# Binder substitutions against 2-hydroxymuconate tautomerase

The target is 2-hydroxymuconate tautomerase.

Target sequence: MPYVNIKVTQEGVTAEHKRQLIEGVTTLLHTVLNKPPTSTFVVIDEVPTDNWGVAGETITALRAKENAPKQ

Starting binder sequence: DYYDYYYYYDSVPESYTSKKGDTADAVIIFYPDDDDYYDFDDEDYEFPPILDFLFEDKKTGALIMIYIDFGDDKVSKKSAIKLEKALAKFIMQ

The two are predicted to dock like this:
């Protein structure tokens, strides 16, 4: 039975986006790998940008650098 | 000790670009079943993969990570790569 965990940064993800992710992943496991949808479990975690790190920096800090004015 | 005997790692780093110019990077990691005997010379041998995809929208930097554990269900390397491509296209739409 496939278990799917999806993590997304909390940057405007809606309930409809999450519904589409669950449906899409379940469908692709069915069409590509012949896994029945009834055997697929999906859990979505929304992750605060303070809790997601890249190259030693939080997503919060990386977003602040992208938006900062340059002189 | 026998722990190293059961481990097999194969990462398939790929970048995918949509026709709109959106880009996604993906990595597949294969983990052999602990109890399975591996014939590395058999290209048709199926491994139970753990797939871990990281997608980044280059315009916004938004991140999506998709982890799939197939448990004891076996999946070929070829099928796992086919799934990676399909997921990348789905995420970028």
């Amino acid at each position: 039975m496939p278990y799917v965990n999806i993590k997304v940064t909390q940057e405007g993800v809606t309930a409809e986006h999450k519904r589409q992710l669950i449906e899409g992943v379940t469908t692709l496991l069915h069409t590509v790998l012949n896994k029945p949808p009834t055997s697929t479990f999906v859990v979505i975690d929304e992750v605060p940008t303070d809790n997601w790190g890249v190259a030693g920096e939080t997503i919060t800090a990386l977003r602040a650098k992208e938006n900062a004015p340059k002189q | 000790d026998y722990y190293d005997y059961y481990y097999y790692y194969d990462s398939v780093p790929e970048s995918y670009t949509s026709k709109k110019g959106d880009t996604a990077d993906a990595v597949i990691i294969f983990y052999p079943d602990d109890d399975d005997y591996y014939d590395f010379d058999d290209e048709d041998y199926e491994f139970p993969p753990i797939l871990d995809f990281l997608f980044e929208d280059k315009k916004t930097g938004a991140l999506i990570m998709i982890y799939i554990d197939f448990g004891d269900d076996k999946v070929s390397k070829k099928s796992a790569i086919k799934l990676e491509k399909a997921l990348a296209k789905f995420i970028m739409q």

All structures and effects on binding described here are computed, not measured, and reflect how a predictive model judges each interface.

## 1. D69I

Binder D69, on the fourth strand, forms a backbone hydrogen bond with target Y3. With isoleucine in its place, computed binding goes down, and the starting sequence remains the working design.

The backbone bond survives. Farther away, binder L87 gains contact with target V25 while binder L83 loses target L33. These shifts do not clearly explain the decline.

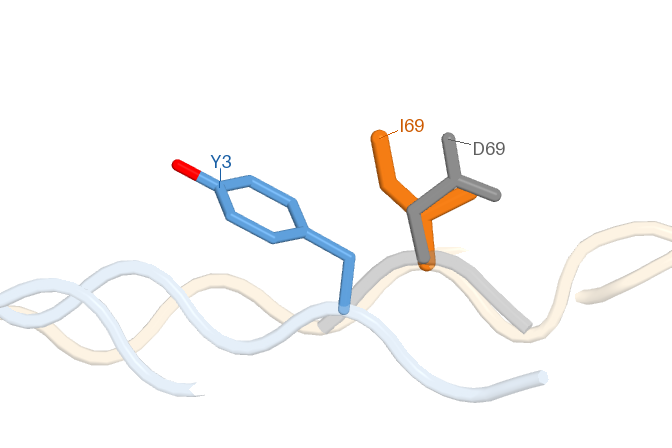
Binder substitution D69I beside target Y3, with the old side chain in gray, the new one in orange and target residues in blue. Throughout, dashed lines are the polar contacts of just the one model drawn; the text goes by what most predictions agree on, which may be fewer bonds.

## 2. D69S and L83Y

Serine replaces binder D69, and tyrosine replaces L83, a second-helix residue resting against target L28, L29, V32 and L33. Predicted affinity is essentially unchanged, so neither substitution is kept.

S69 maintains the backbone bond to target Y3. Y83 preserves leucine's contacts and adds a hydrogen bond to the backbone of target V25. This hydrophobic patch seems able to accommodate a ring, although the two effects could offset each other.

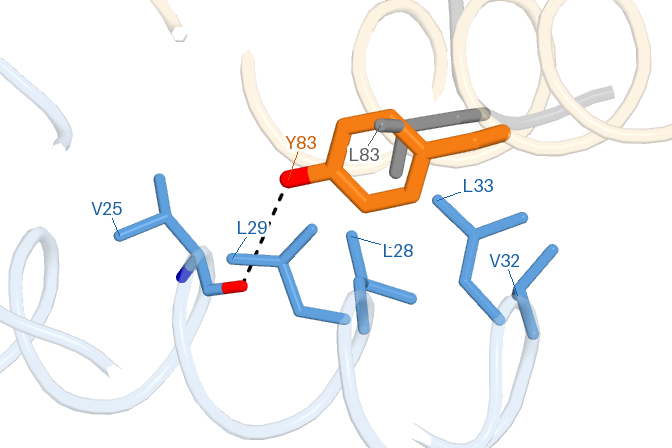
Binder L83Y with target V25, L28, L29, V32 and L33.

## 3. I64M

On the binder's fourth strand, I64 touches target V8. The methionine variant is expected to be a stronger binder and becomes the working design.

M64 reaches target I6 and L21 as well as V8, while binder F70 loses contact with target P2. A flexible, unbranched side chain plausibly suits this nonpolar space between the target's strand and helix, though extra contacts alone do not establish the cause.

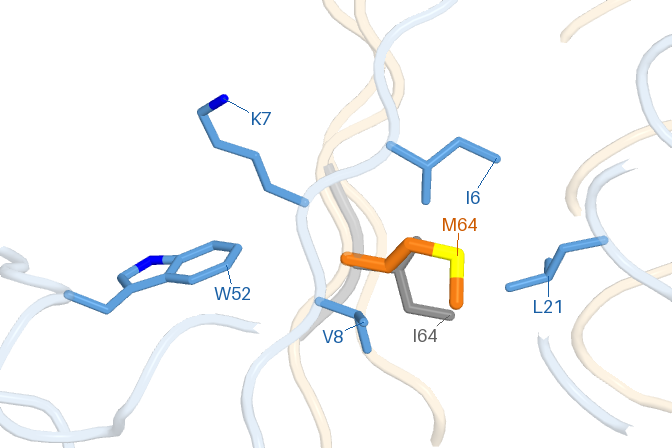
Binder I64M with target I6, K7, V8, L21 and W52.

## 4. S18N and M65A

Binder S18, in the first strand, has no lasting contact with the target. Binder M65 forms a backbone hydrogen bond with target K7 and lies against target W52. When they become asparagine and alanine, computed binding goes up, and both are carried forward.

N18 makes no steady contact either, and A65 keeps both of methionine's partners. A long side chain appears unnecessary beside W52, but the contacts reveal neither the source of the gain nor which substitution supplies it.

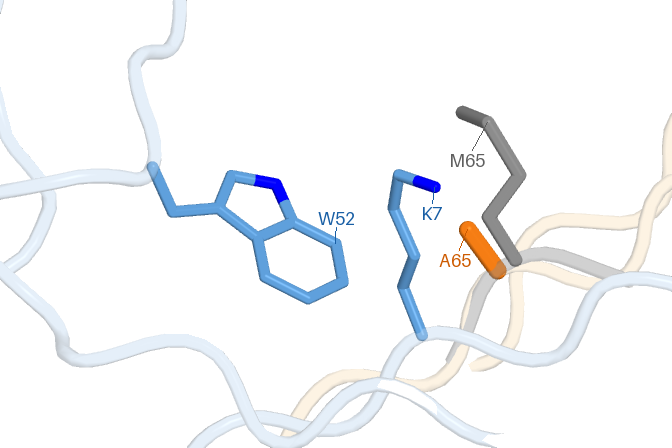
Binder M65A with target K7 and W52.

## 5. A86V and L87Y

Both substitutions enlarge residues of the binder's second helix that touch target L28. Predicted affinity decreases sharply, and the pair is discarded.

V86 still meets L28, but Y87 leaves it for target L21 and V25, hydrogen bonding to their backbones. Binder Y67 gains target Y3, while binder M64 loses target L21, L83 loses target L29, and D73 loses its bond to target M1. The combined bulk may unseat the helix and disturb packing elsewhere.

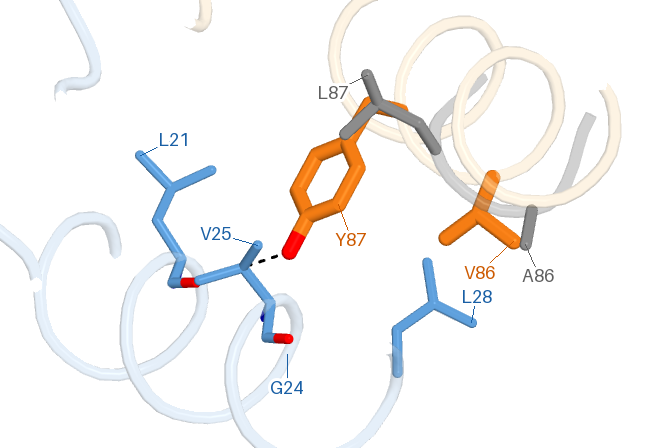
Binder L87Y and A86V with target L21, G24, V25 and L28, the old binder superimposed on the new pose.

## 6. M64L and L83I

Binder M64 contacts target I6, V8 and L21, while binder L83 covers target L28, L29, V32 and L33. With leucine at 64 and isoleucine at 83, the variant is expected to be a weaker binder and is set aside.

L64 retains methionine's partners and binder Y67 gains side-chain contact with target N5, but I83 no longer reaches L29. Branching close to the backbone may cover this patch less well, although the substitution at 64 could also contribute.

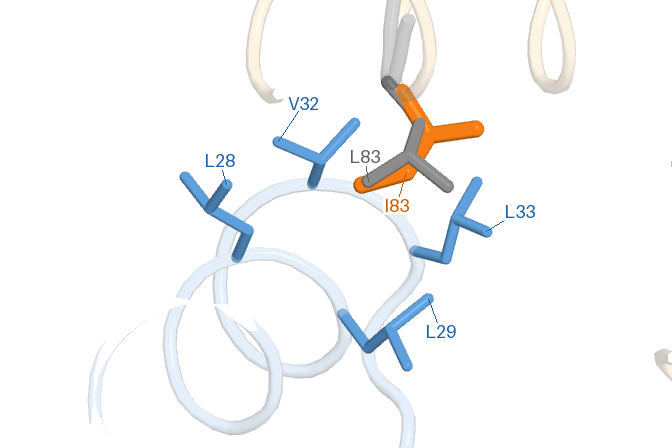
Binder L83I with target L28, L29, V32 and L33.

## 7. Y67P

Binder Y67 sits within the fourth strand, its backbone hydrogen bonded to target N5. Proline here sends computed binding far down, so tyrosine stays.

P67 touches N5 and keeps a backbone bond, but proline has no amide hydrogen to donate and fits poorly within a sheet. Binder L63 loses a hydrogen bond to target T9, and binder D73 loses its links to target M1 and K35, with binder D72 taking over the K35 salt bridge. Losses at both ends suggest a distorted strand.

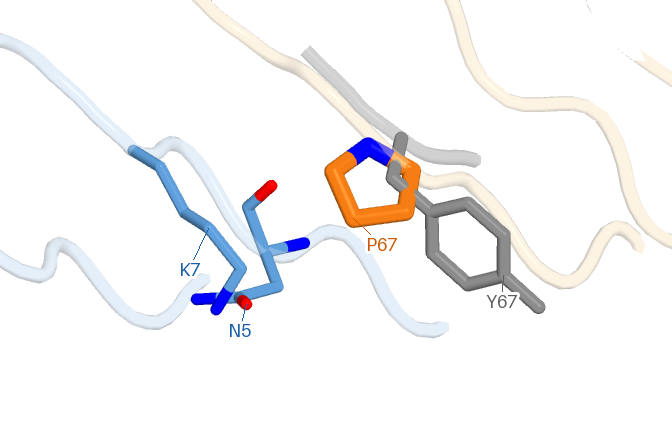
Binder Y67P with target N5 and K7.

## 8. M64I

This variant restores isoleucine at binder position 64, where methionine touches target I6, V8 and L21. Predicted affinity holds about level, and the working design keeps M64.

I64 again contacts only V8. Methionine's earlier advantage does not reappear now that N18 and A65 are present, so its longer reach may matter only in some backgrounds, or less than it first seemed.

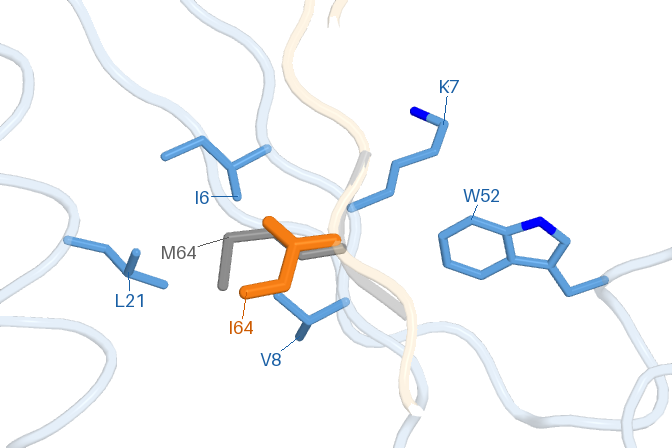
Binder M64I with target I6, K7, V8, L21 and W52.

## 9. F70H and L83Q

Binder F70, in the loop after the fourth strand, shares target L29 and L33 with binder L83, which also touches target L28 and V32. Making both positions more polar gives a variant expected to be a much weaker binder, and it is dropped.

H70 keeps L33 and gains a backbone hydrogen bond with target K35, while Q83 retains only L28. Among other shifts, binder I68 picks up target L29 and binder F90 loses target L28. Poorer coverage of the hydrophobic helix face is the likely cost, though it cannot be divided between the substitutions.

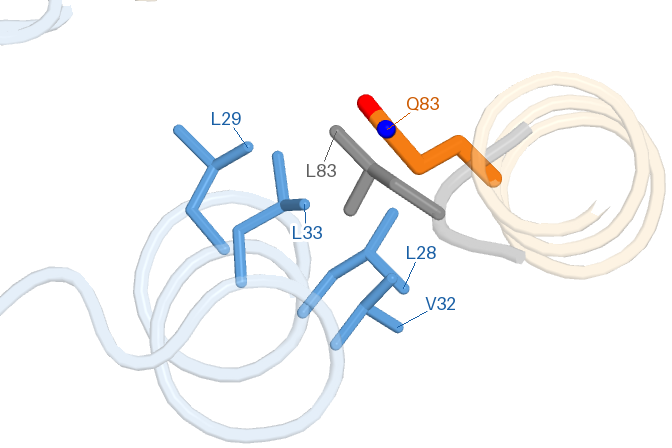
Binder L83Q with target L28, L29, V32 and L33.

## 10. D1S and Y5D

Binder D1 is the first residue of the chain and Y5 lies in the first helix; neither touches the target consistently. With serine and aspartate at these positions, predicted affinity increases, and both join the working design.

The new residues also lack steady target contacts, so the interface offers no explanation. An indirect effect on the binder's fold is possible, since aspartate is often favorable near the start of a helix.

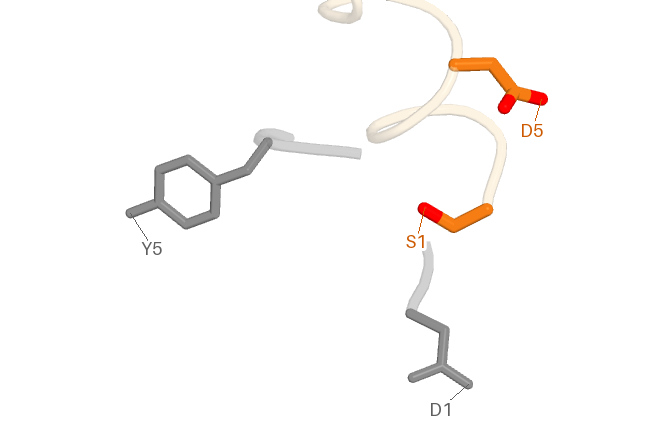
Binder D1S and Y5D, with the old binder superimposed on the new pose and no target residue near enough to show.

## 11. G61E and L87F

Binder G61, on the fourth strand, hydrogen bonds through its backbone to target R63, and binder L87 touches target L28. Computed binding goes down steeply with glutamate and phenylalanine, and neither is retained.

E61 keeps its backbone bond and adds a salt bridge to R63, but approaches the like charge of target E66. F87 contacts target V25 as well as L28. Charge repulsion, loss of glycine's conformational freedom or crowding by the ring could each outweigh the added contacts.

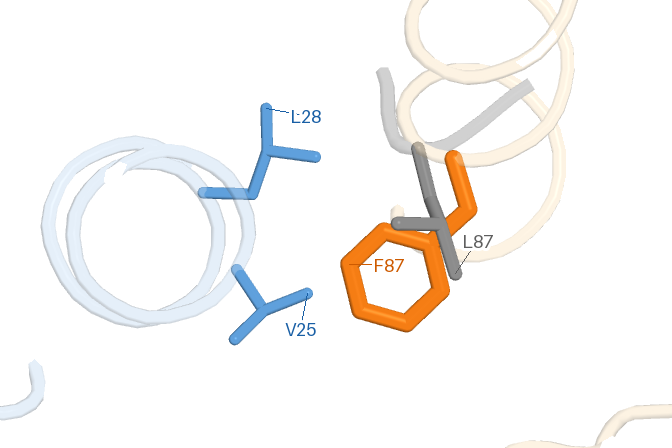
Binder L87F with target V25 and L28.

## 12. L87Y

Tyrosine now replaces binder L87, the neighbor of target L28, with no accompanying substitution. Predicted affinity decreases, leaving leucine in place.

Y87 touches target V25 and L28 and hydrogen bonds to the V25 backbone. Every variant with a ring at 87 fares worse despite new contacts there, which suggests limited room between the helices. The decline is milder than with A86V included, hinting that valine adds a cost, although the backgrounds differ.

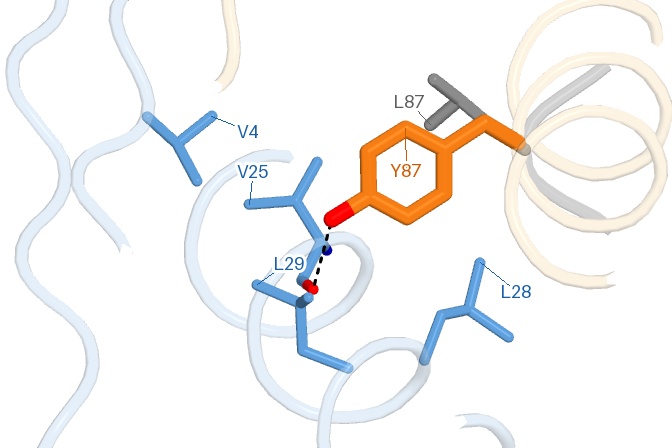
Binder L87Y with target V4, V25, L28 and L29.

## 13. Y67H and D73Y

Binder Y67 pairs with the backbone of target N5. Binder D73, in a loop, hydrogen bonds to the backbone of target M1 and forms a salt bridge with target K35. The variant carrying histidine and tyrosine is expected to be a weaker binder and is not adopted.

H67 preserves the strand pairing, whereas Y73 merely rests against K35. Losing both the salt bridge and the M1 bond is the likeliest explanation, though a contribution from histidine cannot be excluded.

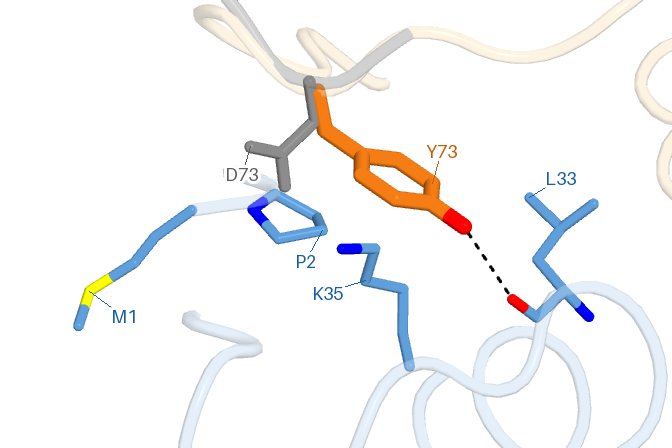
Binder D73Y with target M1, P2, L33 and K35.

## 14. L63A and F70Y

Binder L63 hydrogen bonds through its backbone to target T9, and its side chain meets target T9, W52 and I59. Binder F70 touches target L29 and L33. With alanine and tyrosine substituted, predicted affinity decreases greatly, and the working design stands.

A63 keeps the backbone bonds but touches only W52 with its side chain. Y70 retains the ring's contacts, while binder D73 loses its bond to target M1. The space vacated by leucine probably matters, and the new hydroxyl near nonpolar residues may also be unfavorable.

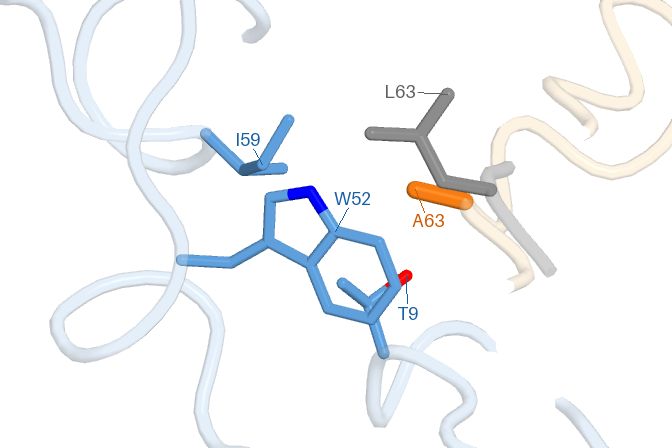
Binder L63A with target T9, W52 and I59.

## 15. G61Q

Glutamine alone replaces binder G61, whose backbone bonds to target R63. Computed binding goes down markedly, so glycine is kept.

Q61 preserves the bond and lies against R63, and binder Y67 gains contacts with target Y3 and N5. Because glutamine is neutral, charge repulsion cannot be the whole problem at this position. Both variants at 61 fit a need for glycine's small size or unusual backbone angles.

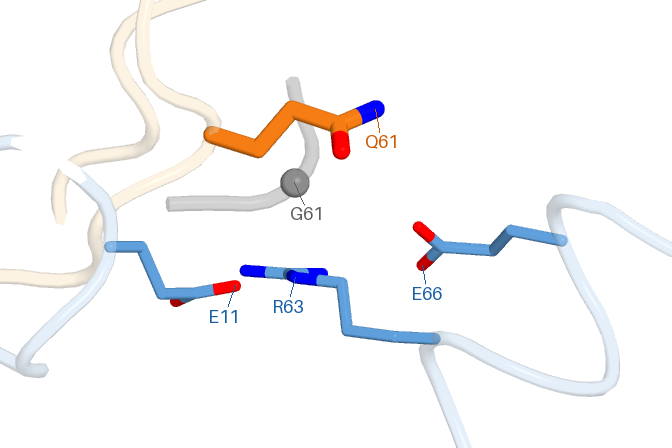
Binder G61Q with target E11, R63 and E66.

## 16. K82I

Binder K82, in the second helix, leans on target V32. Isoleucine yields a variant expected to be a weaker binder, and it is not kept.

I82 still touches V32, so the contacts leave the result unexplained. Lysine may suit this spot because its carbon chain can meet valine while its charged tip stays in water.

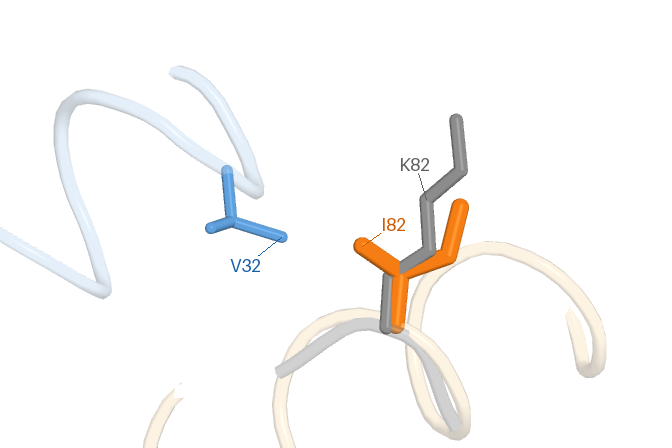
Binder K82I with target V32.

## What the predictions favor

The best design overall comes from variant 10 and carries D1S, Y5D, S18N, I64M and M65A. Its modelled interface is confident, and it is expected to be a much stronger binder than the starting design.

Final binder sequence: SYYDDYYYYDSVPESYTNKKGDTADAVIIFYPDDDDYYDFDDEDYEFPPILDFLFEDKKTGALMAIYIDFGDDKVSKKSAIKLEKALAKFIMQ

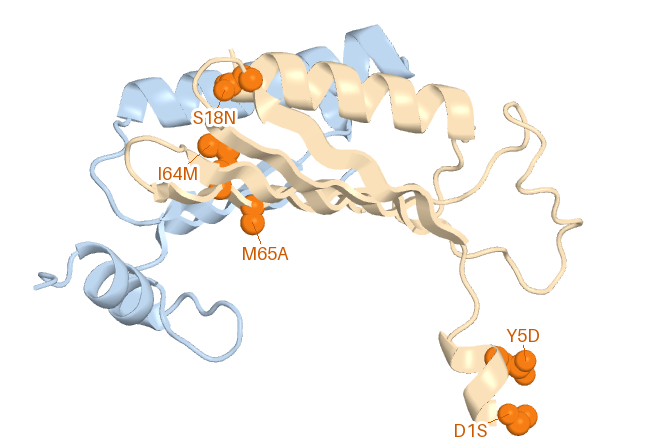
The final complex, with the target in pale blue, the binder in pale orange and side chains that differ from the start as orange spheres.

The predictions favor a binder strand that extends the target's sheet, with binder positions 63, 65, 67 and 69 pairing with target T9, K7, N5 and Y3. Along it, they favor glycine at 61, leucine at 63 against target W52 and I59, and nonpolar residues at 64, 66 and 68 facing target V8, I6 and V4. Methionine at 64 does at least as well as isoleucine, and alanine suffices at 65.

The target's helix appears to call for well-fitted hydrophobic cover from binder F70, L83, A86, L87 and F90, with lysine preferred to isoleucine at 82. Binder D73 offers a complementary charge to target K35.

The clearest things to avoid are proline at 67, a long side chain at 61, isoleucine at 69 and tyrosine at 87. Paired substitutions also caution against trimming L63, removing the charge at 73 or making 70 and 83 polar together. Added contacts alone are a poor guide to predicted affinity, which can even increase through substitutions away from the interface.